The target is an ArsR transcriptional regulator from a mine drainage metagenome.

Target sequence: MEELADIIYATTMSEKKLEEYEEEIKKMIVPGEGVFLGDVTDKLKFSQTLLRGLIRRSSSLTIKGYKIDLVQES

Starting antibody Fv, with heavy (HC) and light (LC) chains each numbered sequentially: VH: EVQLVQSGAEVKKPGESLKISCRGSGYTFTSHPIGWVRQMPGKGLEWMGIIILRISETRYSPSFQGQVTISADKSINTAYLQWSSLKASDTAMYYCARLEVRGGRLKYSFAYWGQGTLVTVSS VL: DIQMTQSPSSLSASVGDRVTITCRASQSSKYPLNWYQQKPGKTPKLLIYAADKLQSGVPSRFSGSGSGTDFTLTISSLQPEDFATYYCQQLSSSSTFSFGQGTKVEIK

Backbone model:
């Protein structure tokens, strides 16, 4: 839908704003289950393109299939 | 201060290859996309494409898809525009410009421009 | 794609005149409309962003207005240094940045 503009916004967003969204998403993660991409896009009013772009920049969050989860250490 | 400095003017013959450059300084190079704009002699501005440096992805205007290659070398803060085989109709001024983005919809504008690279293609 | 059509294509006006240039988009976009000035032999310069916001360092005689598909650049009192070509520009929501064809302003 808004693919180019969403990619641009995701990739130019400040580190501070990215961290704010990261914290909001972490509050939605169910231990052992993660959170569905669709639930995050609905809550934050994001497109999937924007959300995937933000998670690509994150060092603490990752996408597995249709869910977001915490990056595993080790 | 933000600066975009382009490579010098080129005089080429049809069929030759060419790679022109745009070096960014005064900011974190990967924090902003770089667009390329053509201006044929006596004509208006035409957006050719953009490179999104943080993820190394390019997008082209339909008119320029397959006609040019946009690339970058992040280690030297430089974006490139290149042709594999120049045509006389490629004679134009070529600008690079840094995209400014604020909020999701407040600002998507080119506030910083390179000085331009004049490319002349003639036999 | 959004096509941008400027009116007029060219104009001549006297120093001190009020000059109005219009830009019409083929469809509405939720992304901001910008105006650029290009003097002969010079690089383009951003004048107005977000339809009506003055870029830093731009004289207050320049103003912008409009929304949806119809936008206007106004020069309240034309000066000799305003001899230039003016372009509107907008991001399409899906694929492209589009420039208008330009409006050339000549001083009588």
């Amino acid at each position: 839908m808004e693919e180019l503009a969403d990619i641009i916004y995701a990739t130019t967003m400040s580190e501070k704003k990215l961290e704010e969204y990261e914290e909001e998403i972490k509050k939605m993660i169910v231990p052992g289950e993660g959170v569905f991409l669709g639930d995050v896009t609905d809550k934050l009013k994001f497109s999937q393109t924007l959300l995937r772009g933000l998670i690509r920049r994150s060092s603490s969050l990752t996408i597995k299939g249709y869910k977001i989860d915490l990056v595993q250490e080790s | 201060e933000v600066q975009l400095v382009q490579s010098g003017a080129e005089v080429k013959k049809p069929g030759e290859s060419l790679k022109i450059s745009c070096r960014g300084s005064g900011y974190t190079f990967t924090s902003h996309p770089i667009g390329w704009v053509r201006q044929m002699p006596g004509k208006g501005l035409e957006w050719m494409g953009i490179i999104i440096l943080r993820i190394s992805e390019t997008r082209y205007s339909p008119s320029f898809q397959g006609q040019v290659t946009i690339s970058a070398d992040k280690s030297i803060n430089t974006a490139y525009l290149q042709w594999s085989s120049l045509k006389a109709s490629d004679t134009a001024m070529y600008y690079c410009a840094r995209l400014e983005v604020r909020g999701g919809r407040l600002k998507y504008s080119f506030a910083y421009w390179g000085q331009g690279t004049l490319v002349t293609v003639s036999s | 794609d959004i096509q941008m059509t400027q009116s007029p294509s060219s104009l001549s006006a006297s120093v001190g005149d009020r000059v109005t240039i219009t830009c019409r988009a083929s469809q509405s976009s939720k992304y901001p409309l910008n105006w650029y000035q290009q003097k002969p032999g010079k690089t383009p310069k951003l004048l107005i962003y977000a339809a009506d916001k003055l870029q830093s360092g731009v004289p207050s005689r320049f103003s912008g207005s409009g929304s949806g598909t119809d936008f206007t650049l106004t020069i309240s009192s034309l000066q000799p240094e305003d001899f230039a070509t003016y372009y509107c520009q907008q991001l399409s929501s899906s694929s492209t940045f589009s420039f208008g064809q330009g409006t050339k302003v000549e001083i009588k």

All structures and effects described here are computed predictions, and none has been confirmed by experiment.

## Mutant 1

HC Tyr108Arg gives a large predicted loss. In CDR-H3, the tyrosine hydrogen-bonds to the backbone of target Ala5 and lies against target Ile8. With arginine, the complex cannot be placed reliably, so no new contacts can be read. A flexible, charged side chain is probably a poor substitute for a ring on this nonpolar patch of helix. The starting sequence remains the working design.

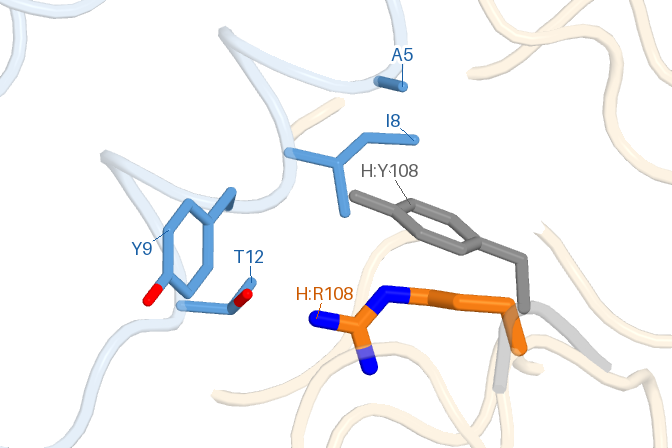
HC Tyr108Arg near target Ala5, Ile8, Tyr9 and Thr12, with the old side chain in gray, the new one in orange and target residues in blue. These views use one predicted model apiece and draw its polar contacts as dashes; only those that persist from model to model count as bonds in the text.

## Mutant 2

HC Arg105Ser/LC Ser95Asn ranks better and becomes the working design. The HC replacement gives up a salt bridge to target Glu2. In CDR-L3, where serine only grazes target Leu4, asparagine hydrogen-bonds to the backbone of target Met1, Leu4 and Ala5 and contacts Glu2 and Leu4. HC His32 also meets target Thr12. An amide suits exposed backbone at the start of a helix, but the credit cannot be divided between the replacements.

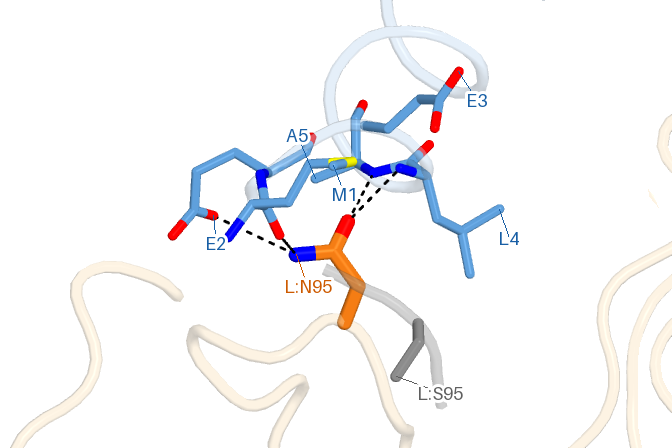
LC Ser95Asn beside target Met1 through Ala5.

## Mutant 3

HC Arg54Leu/LC Asn95Ser is computed to be unfavorable and is dropped. Leucine in CDR-H2 still touches target Thr11 and Arg57 and removes a positive charge near the latter, but it cannot make arginine's hydrogen bond to the Thr11 backbone. LC Ser95 keeps only the interactions with target Leu4. Lost hydrogen bonds may outweigh the salt bridges that appear elsewhere, from HC Glu57 to target Arg56 and from HC Arg59 to target Glu3.

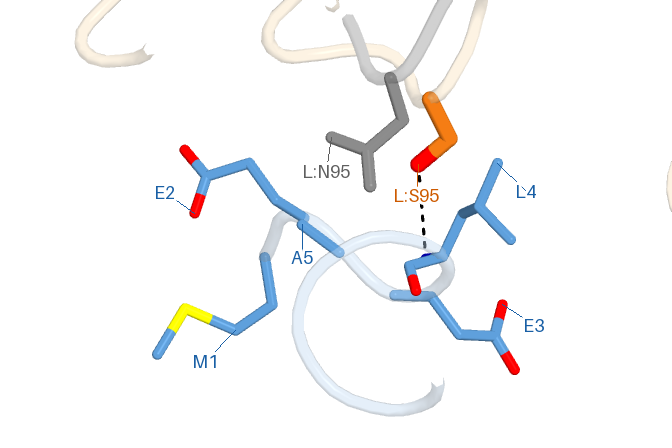
LC Asn95Ser next to target Met1 through Ala5.

## Mutant 4

HC Leu106Arg/LC Asn95Ser yields a predicted gain and is carried forward. Arginine in CDR-H3 preserves leucine's contact with target Tyr9 and adds a salt bridge to target Asp6, while the HC Gly104 backbone gains a hydrogen bond to Tyr9. LC position 95, now serine again, merely rests against target Leu4. Arginine is the likelier source of the gain, since its long stem can lie along a ring while its tip reaches an acid, though it is not tested alone.

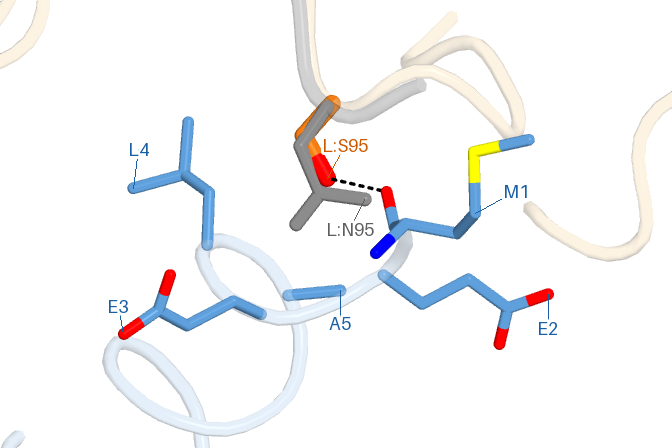
LC Asn95Ser with target residues Met1 through Ala5.

## Mutant 5

LC Gln55Glu is computed to be neutral. Neither residue at this CDR-L2 position makes a persistent contact with the target, so the added charge apparently has nothing to act on. The working design keeps glutamine.

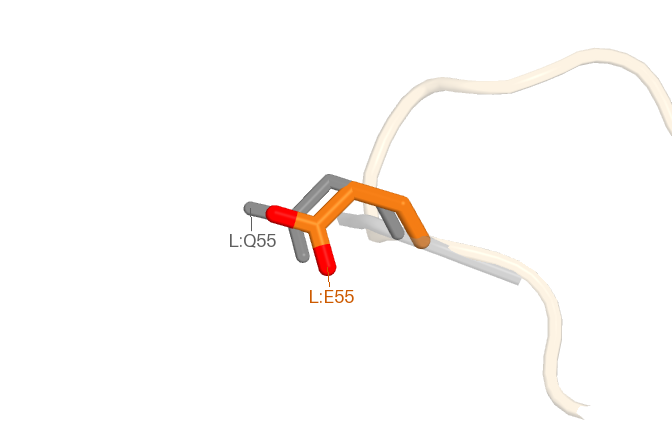
LC Gln55Glu, with no target residue near enough to be drawn.

## Mutant 6

HC Arg54Ile/Leu99Trp ranks far worse and is discarded. Isoleucine touches target Thr11 but loses the backbone hydrogen bond and the contact with target Arg57. In CDR-H3, tryptophan reaches target Ala5 as well as Ile8, the leucine's partner. Meanwhile, HC His32 and Val101 leave target Thr12, and HC Gly104 loses its bond to target Tyr9, suggesting that the helix sits differently.

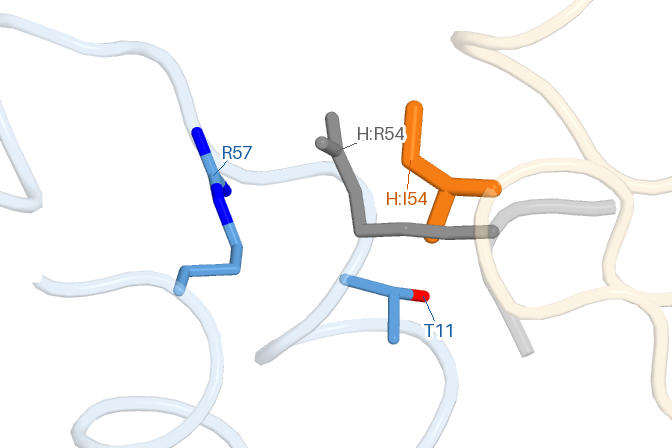
HC Arg54Ile near target Thr11 and Arg57.

## Mutant 7

HC Leu99Trp alone also produces a large predicted loss, so it could account for the previous result. The indole spreads over target Leu4, Ala5 and Ile8, but HC His32 and Pro33 lose target Thr12, and HC Ile52 trades target Ile7 for Leu4 and Ile8. The bulky ring seems to shift the helix, showing that a residue can gain contacts while the overall fit suffers. Leucine stays.

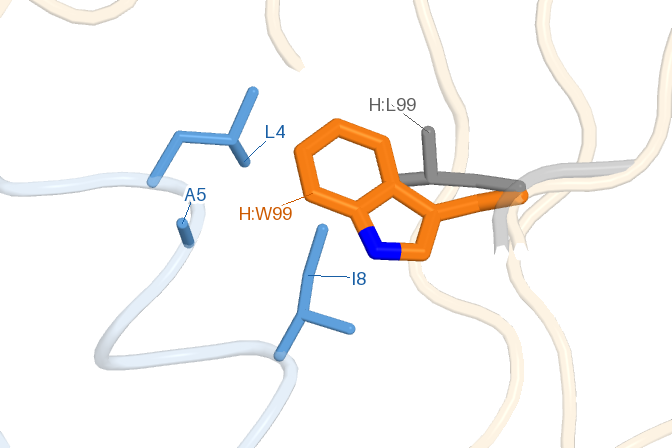
HC Leu99Trp near target Leu4, Ala5 and Ile8, with the old binder laid onto the new pose.

## Mutant 8

HC Ser31Arg/LC Tyr31Lys ranks worse and is not kept. In CDR-H1, arginine skims target Thr11 and Thr12 much as serine does. In CDR-L1, lysine exchanges the tyrosine's contact with target Ala5 for a salt bridge to target Glu2. HC His32 and Ile50 also part from target Thr12 and Leu4, respectively. A probably solvent-exposed charge pair may be poor compensation for this packing.

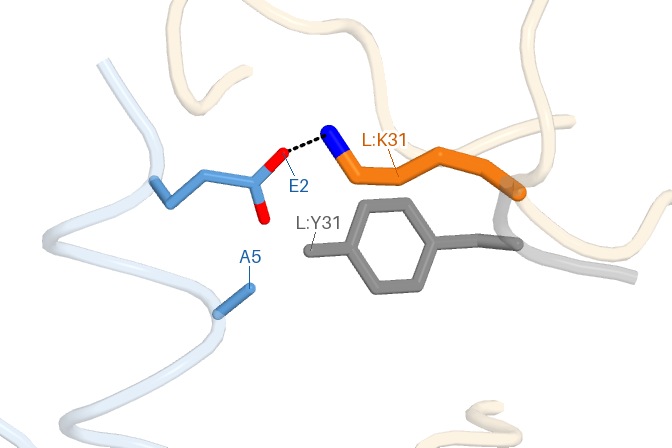
LC Tyr31Lys beside target Glu2 and Ala5.

## Mutant 9

HC Ile50Phe/Leu99Arg is computed to be strongly unfavorable. The original side chains meet target Leu4 and Ile8, respectively, and the mutant has no dependable modelled pose. Crowding by phenylalanine or burial of arginine's charge could each be responsible. The working design is unchanged.

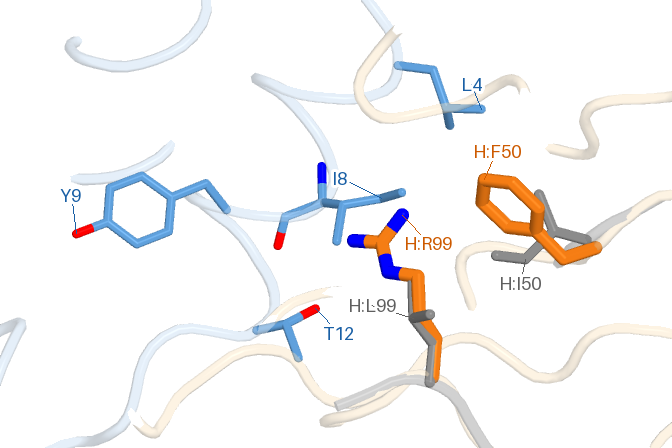
HC Ile50Phe/Leu99Arg near target Leu4, Ile8, Tyr9 and Thr12, with the mutant laid onto the earlier design's pose.

## Mutant 10

LC Pro32Gly brings a predicted gain and enters the working design. Neither residue at this CDR-L1 position holds a lasting contact with the target, but HC Arg106 gains a hydrogen bond to the backbone of target Ala5. The effect appears indirect: removing the rigid proline ring may free space or let neighboring loops settle.

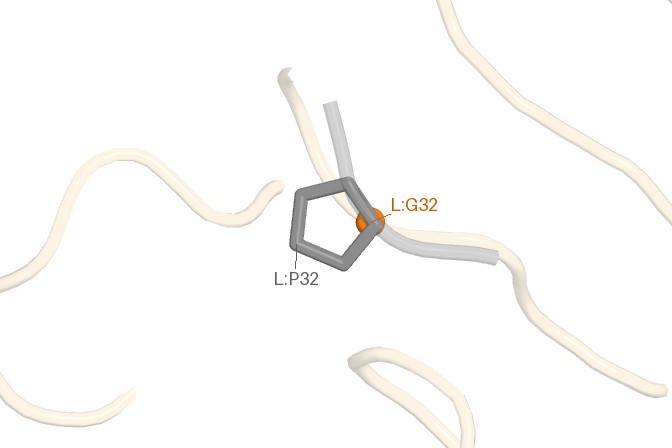
LC Pro32Gly, with no target residue within drawing distance.

## Mutant 11

HC Arg59Lys/LC Tyr31Glu results in a predicted loss and is set aside. Lysine in CDR-H2 keeps the contact with target Leu4. Glutamate still touches target Ala5 but loses the hydrogen bond that tyrosine now makes to target Glu2, an acid it may repel. Bonds from HC Arg106 and LC Ser95 to the target backbone also disappear, as does HC Ile50's contact with Leu4.

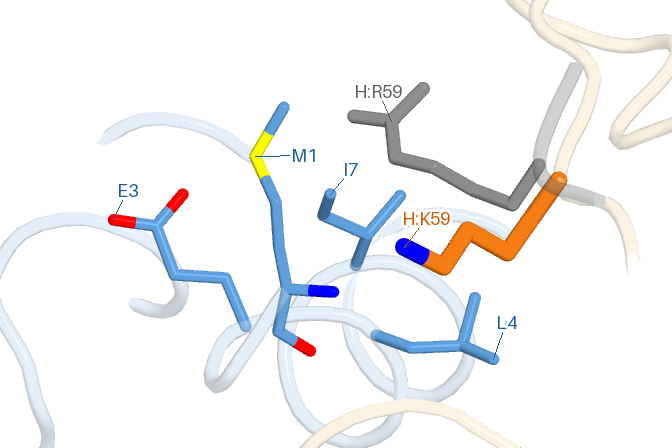
HC Arg59Lys near target Met1, Glu3, Leu4 and Ile7.

## Mutant 12

With HC Tyr108Met/LC Leu91Arg, the predicted loss is large, and neither replacement is retained. Methionine touches target Ala5 and Ile8 but lacks tyrosine's backbone hydrogen bond and its contact with target Tyr9. Arginine in CDR-L3 abandons leucine's partner, Ala5, for a salt bridge to target Glu2. HC contacts with target Leu4, Thr11 and Thr12 are lost too, so the new charge pair seems to come at the cost of a well-seated helix.

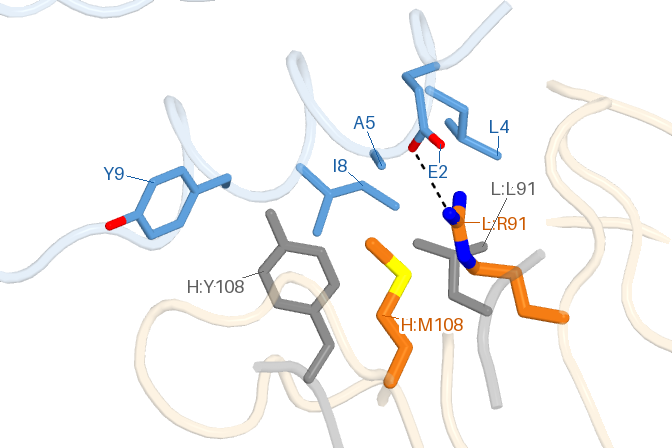
HC Tyr108Met/LC Leu91Arg around target Glu2, Leu4, Ala5, Ile8 and Tyr9.

## Mutant 13

HC Ser105Asp/LC Leu91His ranks worse, leaving the working design as it is. Serine brushes target Tyr9 and leucine covers target Ala5, whereas neither new residue stays in touch with the target. HC Tyr108 gains a bond to the Tyr9 backbone, but HC Arg106 and LC Ser95 lose their backbone partners. Polar histidine may suit alanine's methyl group poorly, and aspartate adds negative charge against an acidic stretch of the target.

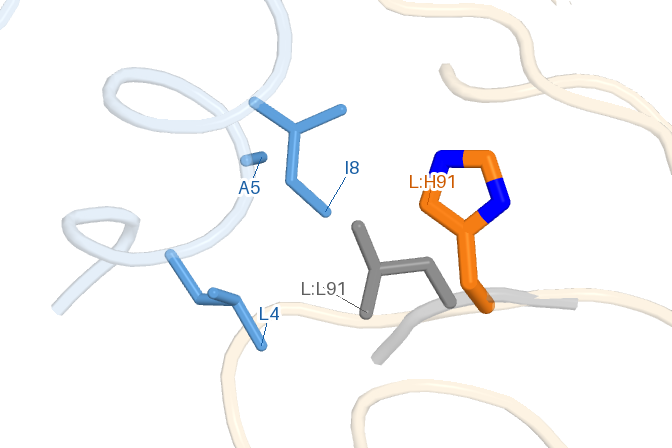
LC Leu91His near target Leu4, Ala5 and Ile8.

## Mutant 14

HC Ser31Tyr/Gly104Phe is computed to be highly unfavorable and is dropped. Tyrosine only grazes target Thr12, which HC His32 no longer contacts. Phenylalanine makes a glancing contact with target Lys17, and the hydrogen bond from glycine's backbone to target Tyr9 is gone. Glycine may permit a CDR-H3 conformation that larger residues resist, although this pair does not isolate it.

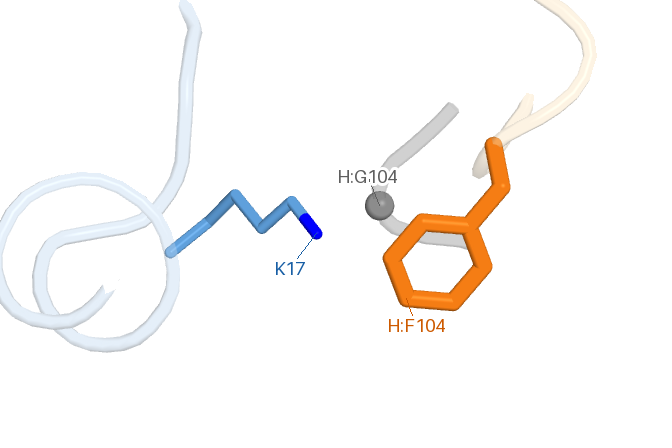
HC Gly104Phe beside target Lys17.

## Mutant 15

HC Tyr108Leu gives a predicted loss, so tyrosine stays. Leucine retains target Ile8 but loses Ala5, including the hydrogen bond, and Tyr9. HC Gly104 and Arg106 also lose their bonds to Tyr9 and Ala5, and new bonds to target Lys45 and Asp6 apparently do not compensate. Hydrophobicity alone seems insufficient here.

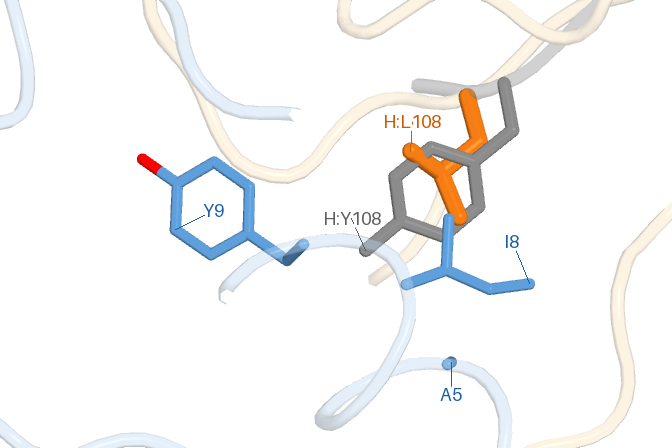
HC Tyr108Leu against target Ala5, Ile8 and Tyr9.

## Mutant 16

HC His32Ala ranks worse and is not adopted. Histidine in CDR-H1 rests against target Thr12, which alanine scarcely reaches. HC Val101 also loses target Tyr9 and Thr12, and HC Gly104 loses its bond to Tyr9. The ring may therefore help position CDR-H3 as well as touching the helix itself.

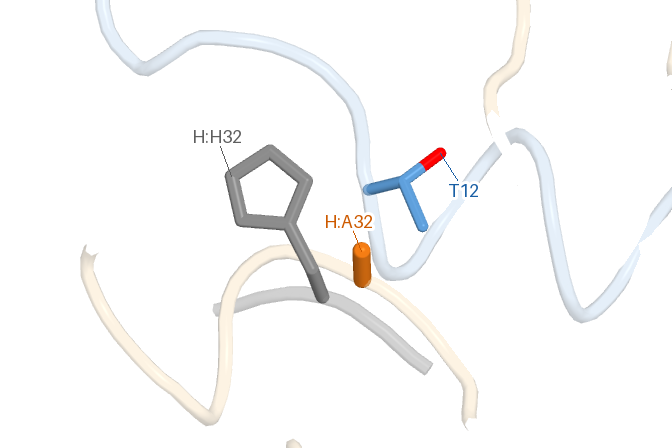
HC His32Ala next to target Thr12.

## Mutant 17

HC Arg54Leu/LC Tyr31Phe is computed to be unfavorable and is not kept. Leucine still meets target Thr11 and Arg57, and phenylalanine still meets target Ala5, but their predecessors' hydrogen bonds to the Thr11 backbone and to target Glu2 vanish. With the other contacts intact, these polar groups are the likely explanation, though their shares cannot be separated.

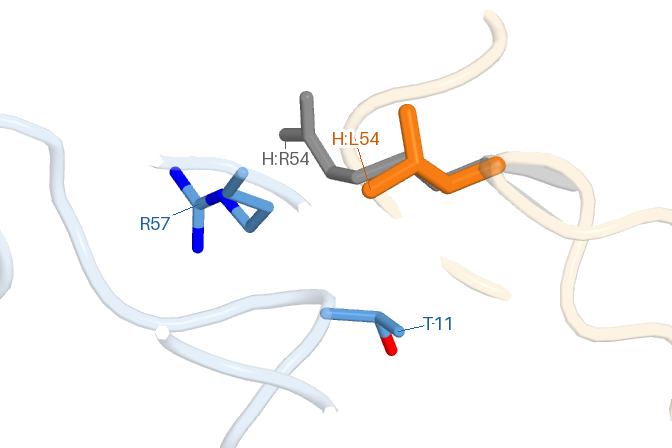
HC Arg54Leu beside target Thr11 and Arg57.

## Mutant 18

HC Tyr108His leads to a predicted loss, and the working design stands. The smaller ring touches target Ala5 and Ile8 but misses Tyr9, and both this position and HC Arg106 lose their bonds to the Ala5 backbone. Tyrosine appears to combine reach, ring area and a well-placed hydroxyl as no tested substitute does.

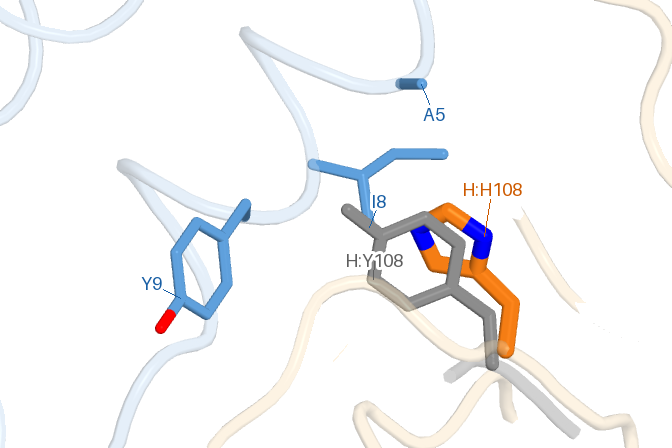
HC Tyr108His near target Ala5, Ile8 and Tyr9.

## What the predictions favor

The best design overall is mutant 10, which carries HC Arg105Ser/Leu106Arg and LC Pro32Gly, with LC position 95 back at serine. It ranks far better than the start, and its interface is predicted with confidence.

Final sequence: VH: EVQLVQSGAEVKKPGESLKISCRGSGYTFTSHPIGWVRQMPGKGLEWMGIIILRISETRYSPSFQGQVTISADKSINTAYLQWSSLKASDTAMYYCARLEVRGGSRKYSFAYWGQGTLVTVSS VL: DIQMTQSPSSLSASVGDRVTITCRASQSSKYGLNWYQQKPGKTPKLLIYAADKLQSGVPSRFSGSGSGTDFTLTISSLQPEDFATYYCQQLSSSSTFSFGQGTKVEIK

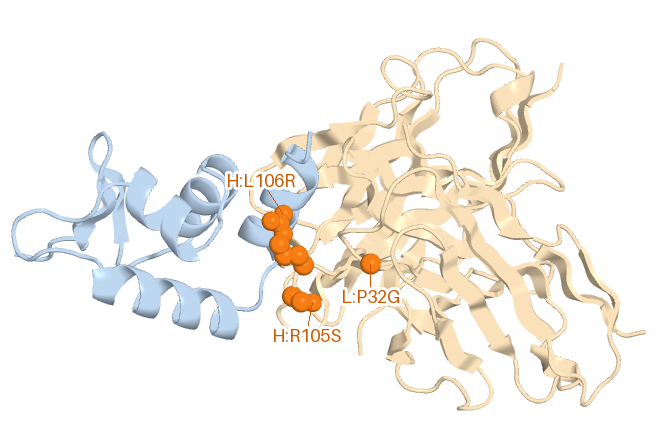
The final complex, with the target in pale blue, the binder in pale orange and side chains that differ from the start as orange spheres.

The predictions favor a close nonpolar fit along the target's N-terminal helix. HC Ile50 meets target Leu4, HC Ile52 meets Ile7 and Thr11, HC Leu99 and LC Phe97 meet Ile8, and LC Leu91 meets Ala5. HC His32, Pro33 and Val101 hold target Thr12. Tyrosine is preferred at HC 108, where it spans target Ala5, Ile8 and Tyr9 and bonds to the backbone.

Around this core, the better designs have side chains that combine packing with a polar bond: HC Arg106 at target Tyr9 and Asp6, HC Arg54 at Thr11, and LC Lys30 and Tyr31 at Glu2. Glycine is favored over proline at LC 32 and appears worth keeping at HC 104.

The predictions argue against extra bulk or charge in the core, against trimming HC His32 or removing hydrogen-bonding groups along with their well-fitted side chains, and against trading contact with target Ala5 for another salt bridge to Glu2.